User: The target is a four helix bundle protein from Bacteria candidate phyla, possibly one domain of it. Where does this 85-residue minibinder sit on it?

Target: MKIIKQNQATGYRRLAIYQKADQLAHGVYKIAKKLPREEMFGLSSQLKRAVLSVPTNIVEGYARHSDQAFKNFLAISYSSLVEVEYLLYFTYQENLVSQDDFKGIQPQIEELEKMLWQFISKIKKDIAQR

Starting binder: SVPEFAREWQERVEEGARQGIPAQKRVLAAINAQMDALLAEYNRIRAASDGPEARAQRAEIWRYGQGLFAVKVDAKRRLWDLEGQ

Modelled complex:
């Protein structure tokens, strides 16, 4: 992976999981910005941190050029996404986010959860078969 | 109780996974319906009352929802494992 292959080192932008994580991060930021001012240092901050962790860990794992490292970073990304889902349920239960926003973002979360879980599972099987 | 409720749902998730993809999808649909029902009851009580008893009832409903959320995470993983076979 020398100078000529730098495009492949940044090729994470072509990964479907990255593209969906990036889209989701923007969608969740819009929701987080609607939260009341008193939540800016609480729920809004936690939600933004958790959702940004999703694409950043995909990028970090991709750069490592190791199946084990990639799997580990994708596991962090997946766990952060589950945290995003939980925080959104909490905000919805507390009537801090509209039904339209909550129900509108859920398909993106669940699609990405599935993609990450299956990607991690495939890497795990590939490592075990070595 | 909340642990009993979660355990009963977990047993349904495990049985659904043993039966296969269509059964596990039905279990997930049932979990989602139950979570929606818990939220609807939470909101009904909130709209009707805000006394200490109503707050205690809502807190209890939320604990059931938290237990079911954890079960749903496992149910989704089991379904996706089956689909990836």
């Amino acid at each position: 992976m020398k100078i000529i292959k730098q495009n492949q080192a940044t090729g994470y932008r072509r990964l479907a999981i990255y593209q969906k994580a990036d889209q989701l991060a923007h969608g969740v930021y819009k929701i987080a910005k609607k939260l009341p001012r008193e939540e800016m240092f609480g729920l809004s901050s936690q939600l933004k941190r958790a959702v940004l962790s999703v694409p950043t860990n995909i990028v970090e794992g991709y750069a490592r050029h190791s199946d084990q490292a990639f799997k580990n970073f994708l596991a962090i990304s997946y766990s952060s996404l589950v945290e995003v889902e939980y925080l959104l349920y909490f905000t919805y239960q507390e009537n801090l986010v509209s039904q339209d926003d909550f129900k509108g973002i859920q398909p993106q979360i669940e699609e990405l959860e599935k993609m990450l879980w299956q990607f991690i599972s495939k890497i795990k099987k590939d490592i075990a078969q070595r | 109780s909340v642990p009993e409720f979660a355990r009963e749902w977990q047993e349904r998730v495990e049985e659904g996974a043993r039966q296969g993809i269509p059964a596990q999808k039905r279990v997930l649909a049932a979990i989602n319906a139950q979570m929606d029902a818990l939220l609807a009851e939470y909101n009904r009580i909130r709209a009707a009352s805000d006394g200490p008893e109503a707050r205690a009832q809502r807190a209890e409903i939320w604990r059931y929802g938290q237990g079911l959320f954890a079960v749903k995470v496992d149910a989704k993983r089991r379904l996706w494992d089956l689909e990836g076979q």

Expert: It lies on a helical face where the target's Tyr78, Tyr86, Tyr89 and Trp117 flank an acidic patch of Glu85, Glu110 and Glu113. The binder's third helix makes most of the contacts, while its second reaches the target around Gln93. All structures and binding effects here are computed with a model, not measured.

User: The first round changes the binder's lysine 72 to methionine. What happens to its salt bridge with the target's Glu110?

Expert: Predicted binding is about the same, so the starting design stays. The bridge goes, as does the one from binder Lys76 to Glu110, but Met72 rests against the target's Tyr89. That nonpolar contact may offset the loss.

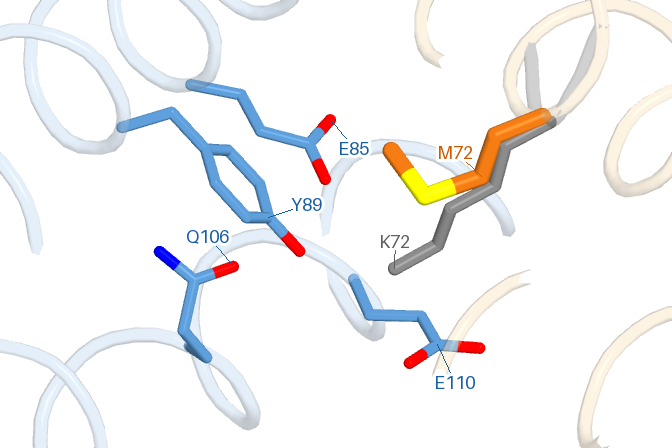
Lysine 72 to methionine near Glu85, Tyr89 and Glu110, with the old side chain gray, the new one orange and target residues blue. Throughout, dashed lines are the polar contacts of just the one model drawn; some don't hold up in repeat predictions, and the text doesn't count them.

User: What about lysine 76 to proline with arginine 77 to methionine? Lys76 pairs with the target's acidic patch, while Arg77 hydrogen-bonds to its Tyr78 and lies against that ring and Trp117.

Expert: The pair is computed to be strongly unfavorable, and no reliable binding arrangement emerges. Both positive charges disappear and proline tends to break helices, but the mutations' separate effects are unknown.

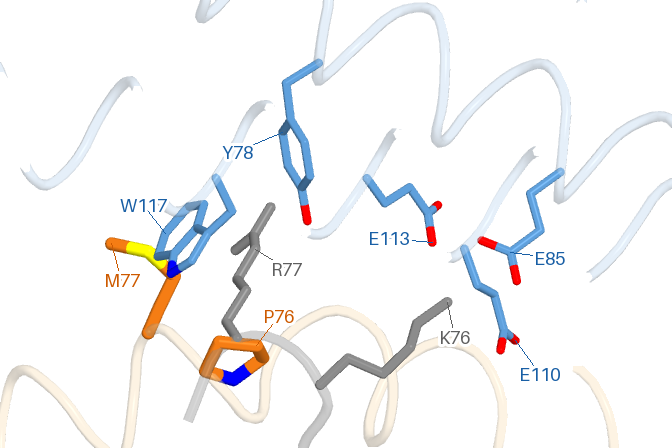
Lysine 76 to proline and arginine 77 to methionine, overlaid on the earlier pose near target Tyr78, Glu85, Glu110, Glu113 and Trp117.

User: Binder Phe69 nestles against the target's Val82, Glu85 and Tyr86. How does phenylalanine 69 to glutamine fare?

Expert: It is expected to hurt a great deal. Of those partners, Gln69 keeps only Tyr86, and the bridge from binder Asp36 to target Lys103 also goes. A flexible polar chain probably cannot fill this largely nonpolar spot as the ring does.

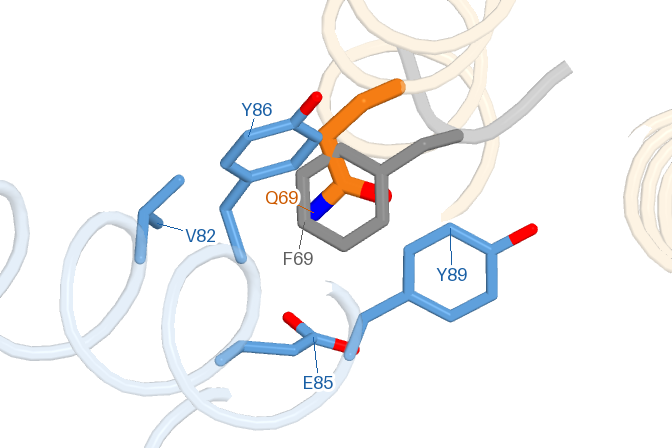
Phenylalanine 69 to glutamine beside target Val82, Glu85, Tyr86 and Tyr89.

User: And lysine 76 to arginine, where the binder meets the target's Glu85, Glu110 and Glu113?

Expert: Predicted binding is weaker. Arg76 makes the same salt bridges, but binder Asp36 loses target Lys103, and binder Trp80 loses a backbone hydrogen bond with target Gln118. The bulkier tip may nudge the helices, though the local contacts don't explain the decline.

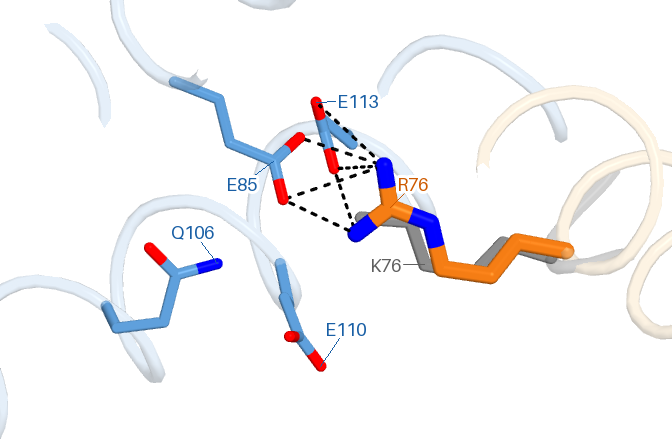
Lysine 76 to arginine among target Glu85, Glu110 and Glu113.

User: Ala17, in the binder's first helix, has no lasting contact with the target. What does alanine 17 to aspartate do?

Expert: It is computed to be neutral and is not kept. Asp17 also stays clear of the target, which likely explains why. Elsewhere, binder Trp62 gains contact with target Tyr86, without evident benefit.

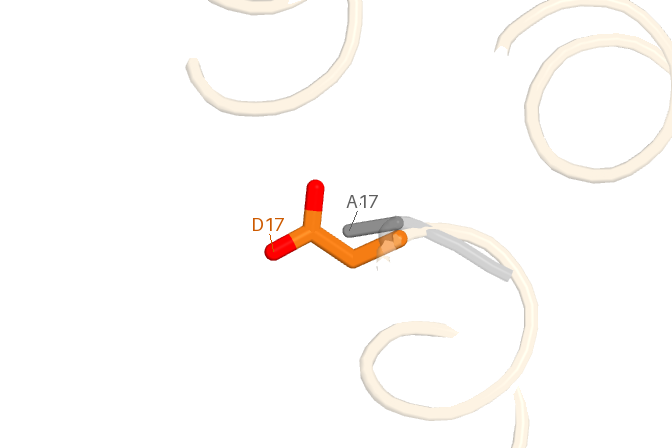
Alanine 17 to aspartate, with no target residue close enough to draw.

User: Next is phenylalanine 69 to leucine with glutamate 83 to histidine. Phe69 covers the spot by the target's Val82, and Glu83 pairs with its Lys114.

Expert: This is expected to be a much weaker binder, and its placement is uncertain. Leucine offers less surface than the ring and histidine lacks the negative charge, so either could be responsible.

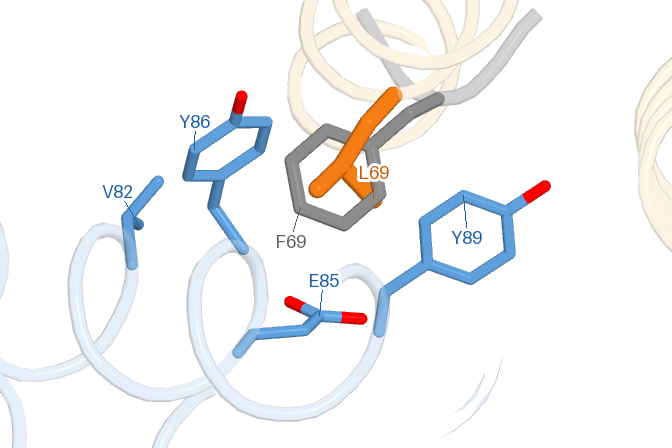
Phenylalanine 69 to leucine near target Val82, Glu85, Tyr86 and Tyr89.

User: How about lysine 72 to glutamine with arginine 77 to methionine? The old residues reach the target's Glu110 and its Tyr78 and Trp117, respectively.

Expert: Predicted binding is far weaker, with no dependable model of the complex. Since position 72 can lose its charge in the first round, suspicion falls on replacing Arg77, although that mutation is not isolated.

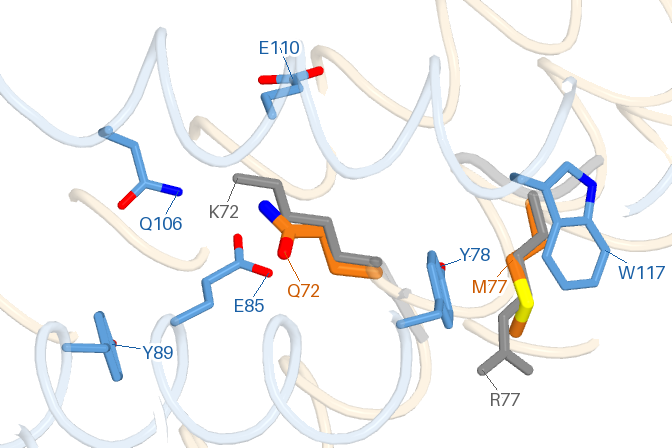
Lysine 72 to glutamine and arginine 77 to methionine near target Tyr78, Glu110 and Trp117.

User: Suppose arginine 46 to glutamine accompanies phenylalanine 69 to glutamine. Arg46 hydrogen-bonds to the backbone of the target's Gln93, and Phe69 sits by its Val82, Glu85 and Tyr86.

Expert: Together they are expected to hurt badly. Gln46 only grazes the target around Gln93. Gln69 hydrogen-bonds to Glu85 and touches Tyr86, but again leaves Val82. Losing the ring is costly even alone, so it could account for this result.

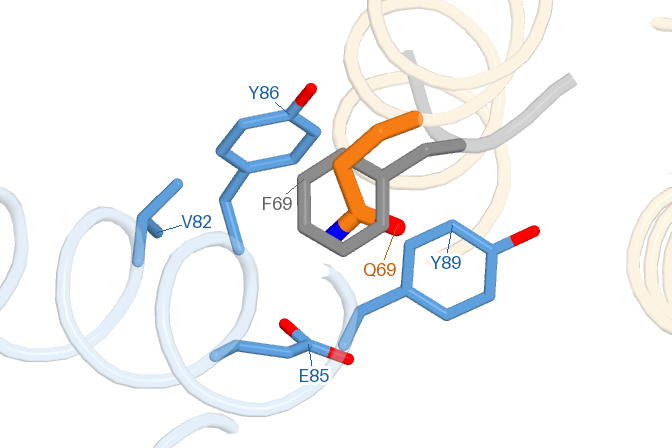
Phenylalanine 69 to glutamine, with target Val82, Glu85, Tyr86 and Tyr89.

User: What of arginine 46 to tyrosine and lysine 76 to tyrosine, whose original partners are the target's Gln93 backbone and acidic patch?

Expert: The combination is computed to be highly unfavorable, and the binder finds no convincing position. A bulky neutral ring at 76 plausibly suits the glutamates poorly, though the mutation at 46 may contribute.

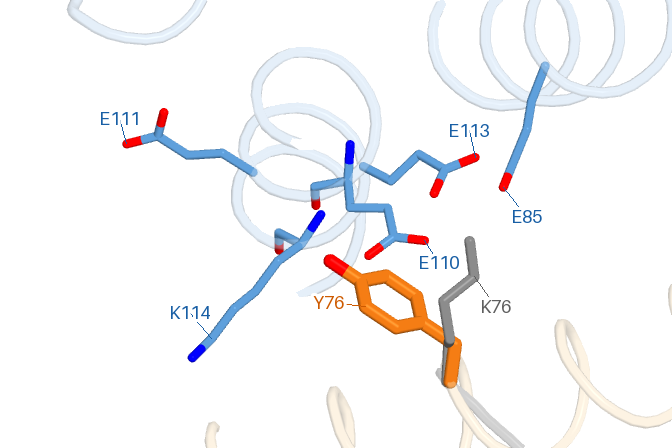
Lysine 76 to tyrosine, overlaid on the earlier pose near target Glu85, Glu110 and Glu113.

User: Now arginine 77 to glycine with glutamine 85 to methionine. Arg77 lies against the target's Tyr78 and Trp117, while the binder's Gln85, in a loop, has no regular partner.

Expert: Predicted binding is much weaker. Gly77 retains only a backbone hydrogen bond with Trp117, and binder Met85 stays unengaged. The likelier cause is at 77, where glycine removes the packing against aromatic rings and may loosen the helix.

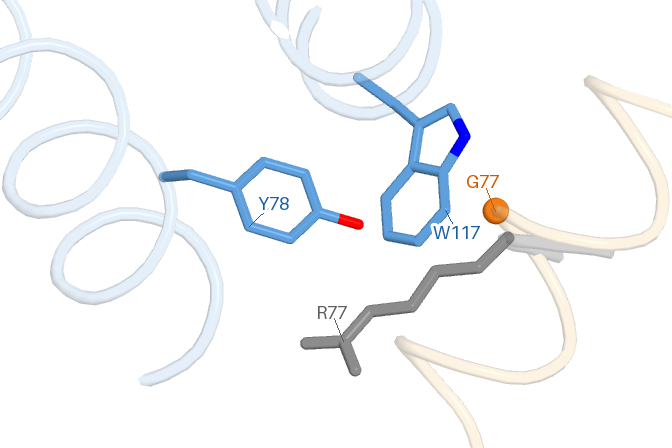
Arginine 77 to glycine beside target Tyr78 and Trp117.

User: Binder Gln66 hydrogen-bonds to the target's Tyr86. What follows from glutamine 66 to glutamate?

Expert: It is expected to help, and this becomes the best design so far. Glu66 keeps the hydrogen bond and also presses against Tyr86, as binder Trp62 now does. A carboxylate probably accepts the tyrosine's hydroxyl hydrogen more strongly than an amide.

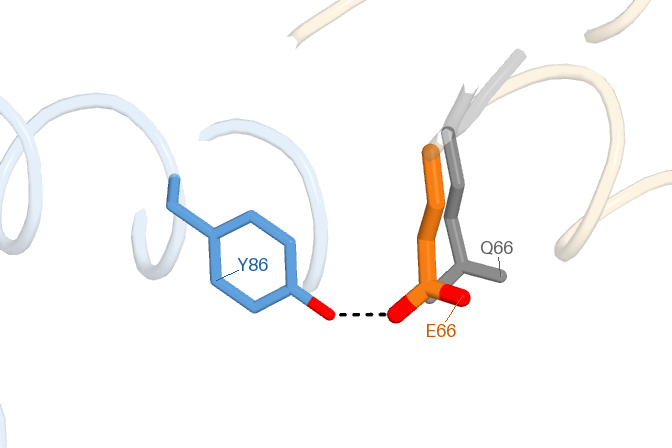
Glutamine 66 to glutamate beside target Tyr86.

User: With Glu66 in place, how does lysine 72 to asparagine affect the pairing with the target's Glu110?

Expert: The result is expected to be a weaker binder. Asn72 merely brushes the target's Glu85, and binder Lys76 also loses Glu110. Methionine gives up the same bridges but reaches target Tyr89, whereas asparagine seems too short to compensate.

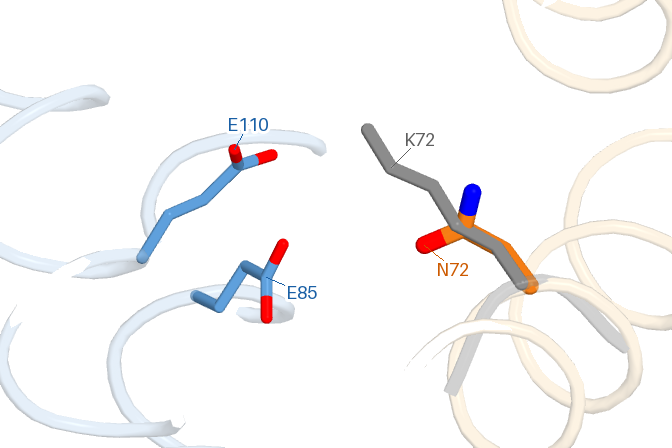
Lysine 72 to asparagine near target Glu85 and Glu110.

User: Consider glutamate 66 to lysine with phenylalanine 69 to tyrosine. Both old residues touch the target's Tyr86, and Phe69 also meets its Val82 and Glu85.

Expert: This round is computed to be very unfavorable. Lys66 touches Tyr86 without the hydrogen bond. Tyr69 keeps the ring's packing and adds hydrogen bonds to Glu85 and the Val82 backbone. Reversing the charge at 66 may be the cost, or burying a hydroxyl at 69; the round cannot separate them.

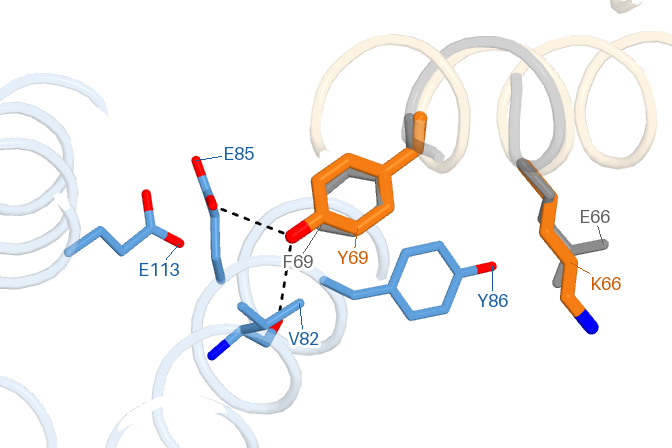
Glutamate 66 to lysine and phenylalanine 69 to tyrosine near target Val82, Glu85 and Tyr86.

User: What about lysine 76 to leucine, facing the target's Glu85, Glu110 and Glu113?

Expert: That is expected to hurt severely, leaving no trustworthy pose. Leucine suits a helix, so the missing charge is the probable cause. Given the milder decline with arginine, shape seems to matter too.

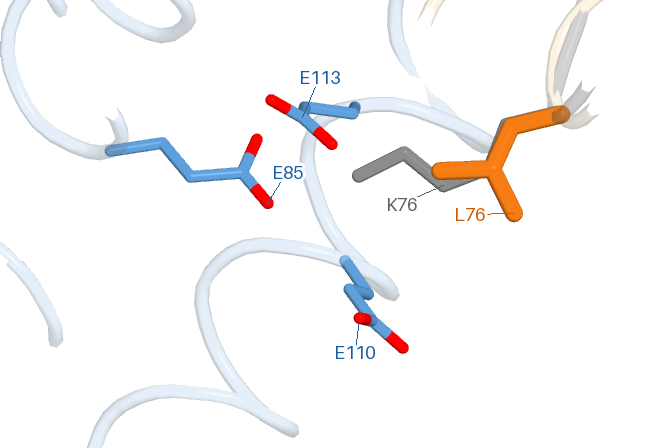
Lysine 76 to leucine among target Glu85, Glu110 and Glu113.

User: Then leucine 39 to methionine with tryptophan 80 to glutamine? Leu39 contacts the target's Tyr92 and Gln93, and Trp80 spans its Glu113, Lys114 and Trp117.

Expert: Predicted binding is far weaker. The binder shifts, with Met39 moving to target Tyr89 and Gln80 keeping only Lys114. Losing the broad tryptophan ring plausibly unseats that end of the helix, although Met39 may share responsibility.

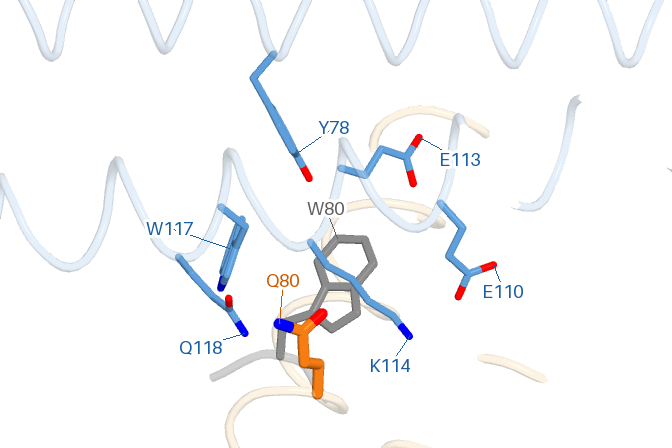
Tryptophan 80 to glutamine near target Glu113, Lys114, Trp117 and Gln118.

User: How do glycine 65 to phenylalanine and valine 73 to glutamine fare? Gly65 scarcely reaches the target's Tyr89, and Val73 just skims its Tyr78 and Val82.

Expert: The pair is computed to be favorable and joins Glu66 in the best design so far. Phe65 lies against Tyr89, while Gln73 meets Val82 and hydrogen-bonds to the target's Glu85. Binder Phe69 and Lys72 now engage Tyr89 too. Both larger side chains appear to fill unused space, and both suit a helix better, but neither can be credited alone.

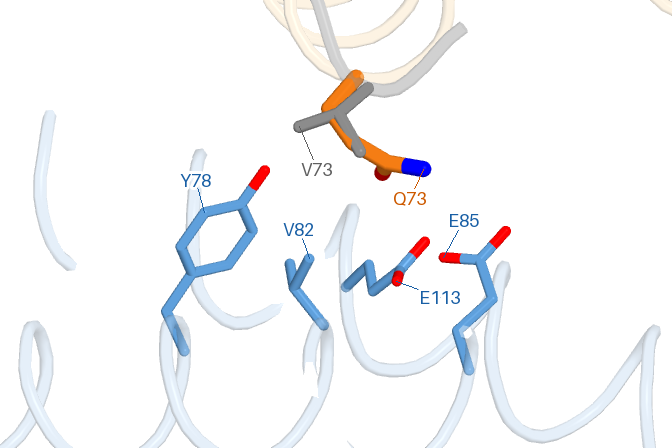
Valine 73 to glutamine near target Tyr78, Val82 and Glu85.

User: On that design, what about leucine 39 to asparagine with tyrosine 42 to glutamine? Leu39 now contacts the target's Tyr89 and Gln93, while Tyr42 touches Gln93 and hydrogen-bonds to its Glu94.

Expert: Predicted binding is essentially unchanged, so neither is kept. Asn39 rests on target Tyr92, Gln42 hydrogen-bonds to Gln93, and binder Arg58 pairs with Glu94. These gains may balance the lost contacts, including binder Lys76's bridge to target Glu110.

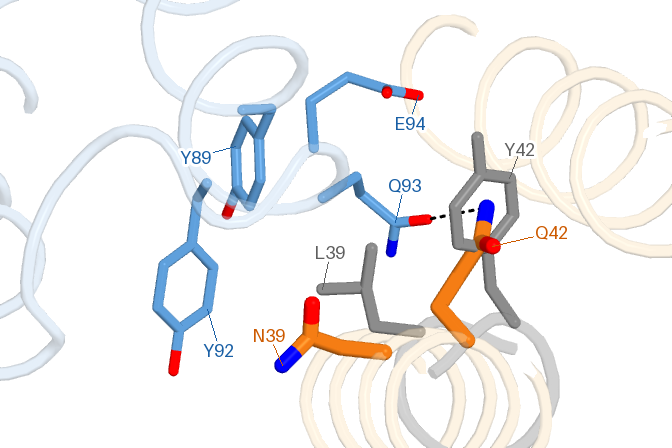
Leucine 39 to asparagine and tyrosine 42 to glutamine near target Tyr89, Tyr92, Gln93 and Glu94.

User: Which design is best overall?

Expert: The one combining glutamine 66 to glutamate, glycine 65 to phenylalanine and valine 73 to glutamine. It is expected to be a much stronger binder than the start, and its interface is confidently modelled.

Final binder: SVPEFAREWQERVEEGARQGIPAQKRVLAAINAQMDALLAEYNRIRAASDGPEARAQRAEIWRYFEGLFAVKQDAKRRLWDLEGQ

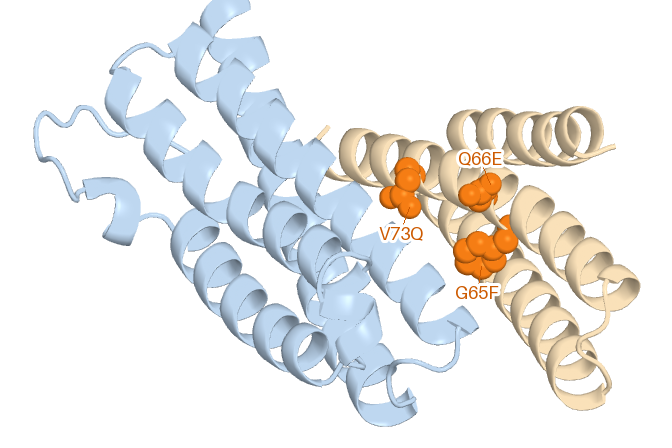
The final complex, with the target pale blue, the binder pale orange and side chains that differ from the start as orange spheres.

User: So what does this target want from a binder?

Expert: The predictions favor a third helix with phenylalanine at 69 against the target's Val82 and Tyr86, and lysine at 76 facing its acidic patch. They favor glutamate at 66 for Tyr86, and Phe65 with Gln73 to reach the target's Tyr89, Val82 and Glu85. Binder Arg77 and Trp80 appear worth keeping against target Trp117, though that evidence comes from paired mutations.

Position 72 seems to need a long side chain, such as lysine or methionine, while 39 and 42 together tolerate polar replacements. The predictions argue against removing the ring at 69, replacing Lys76 even with arginine, or putting a short polar residue at 72.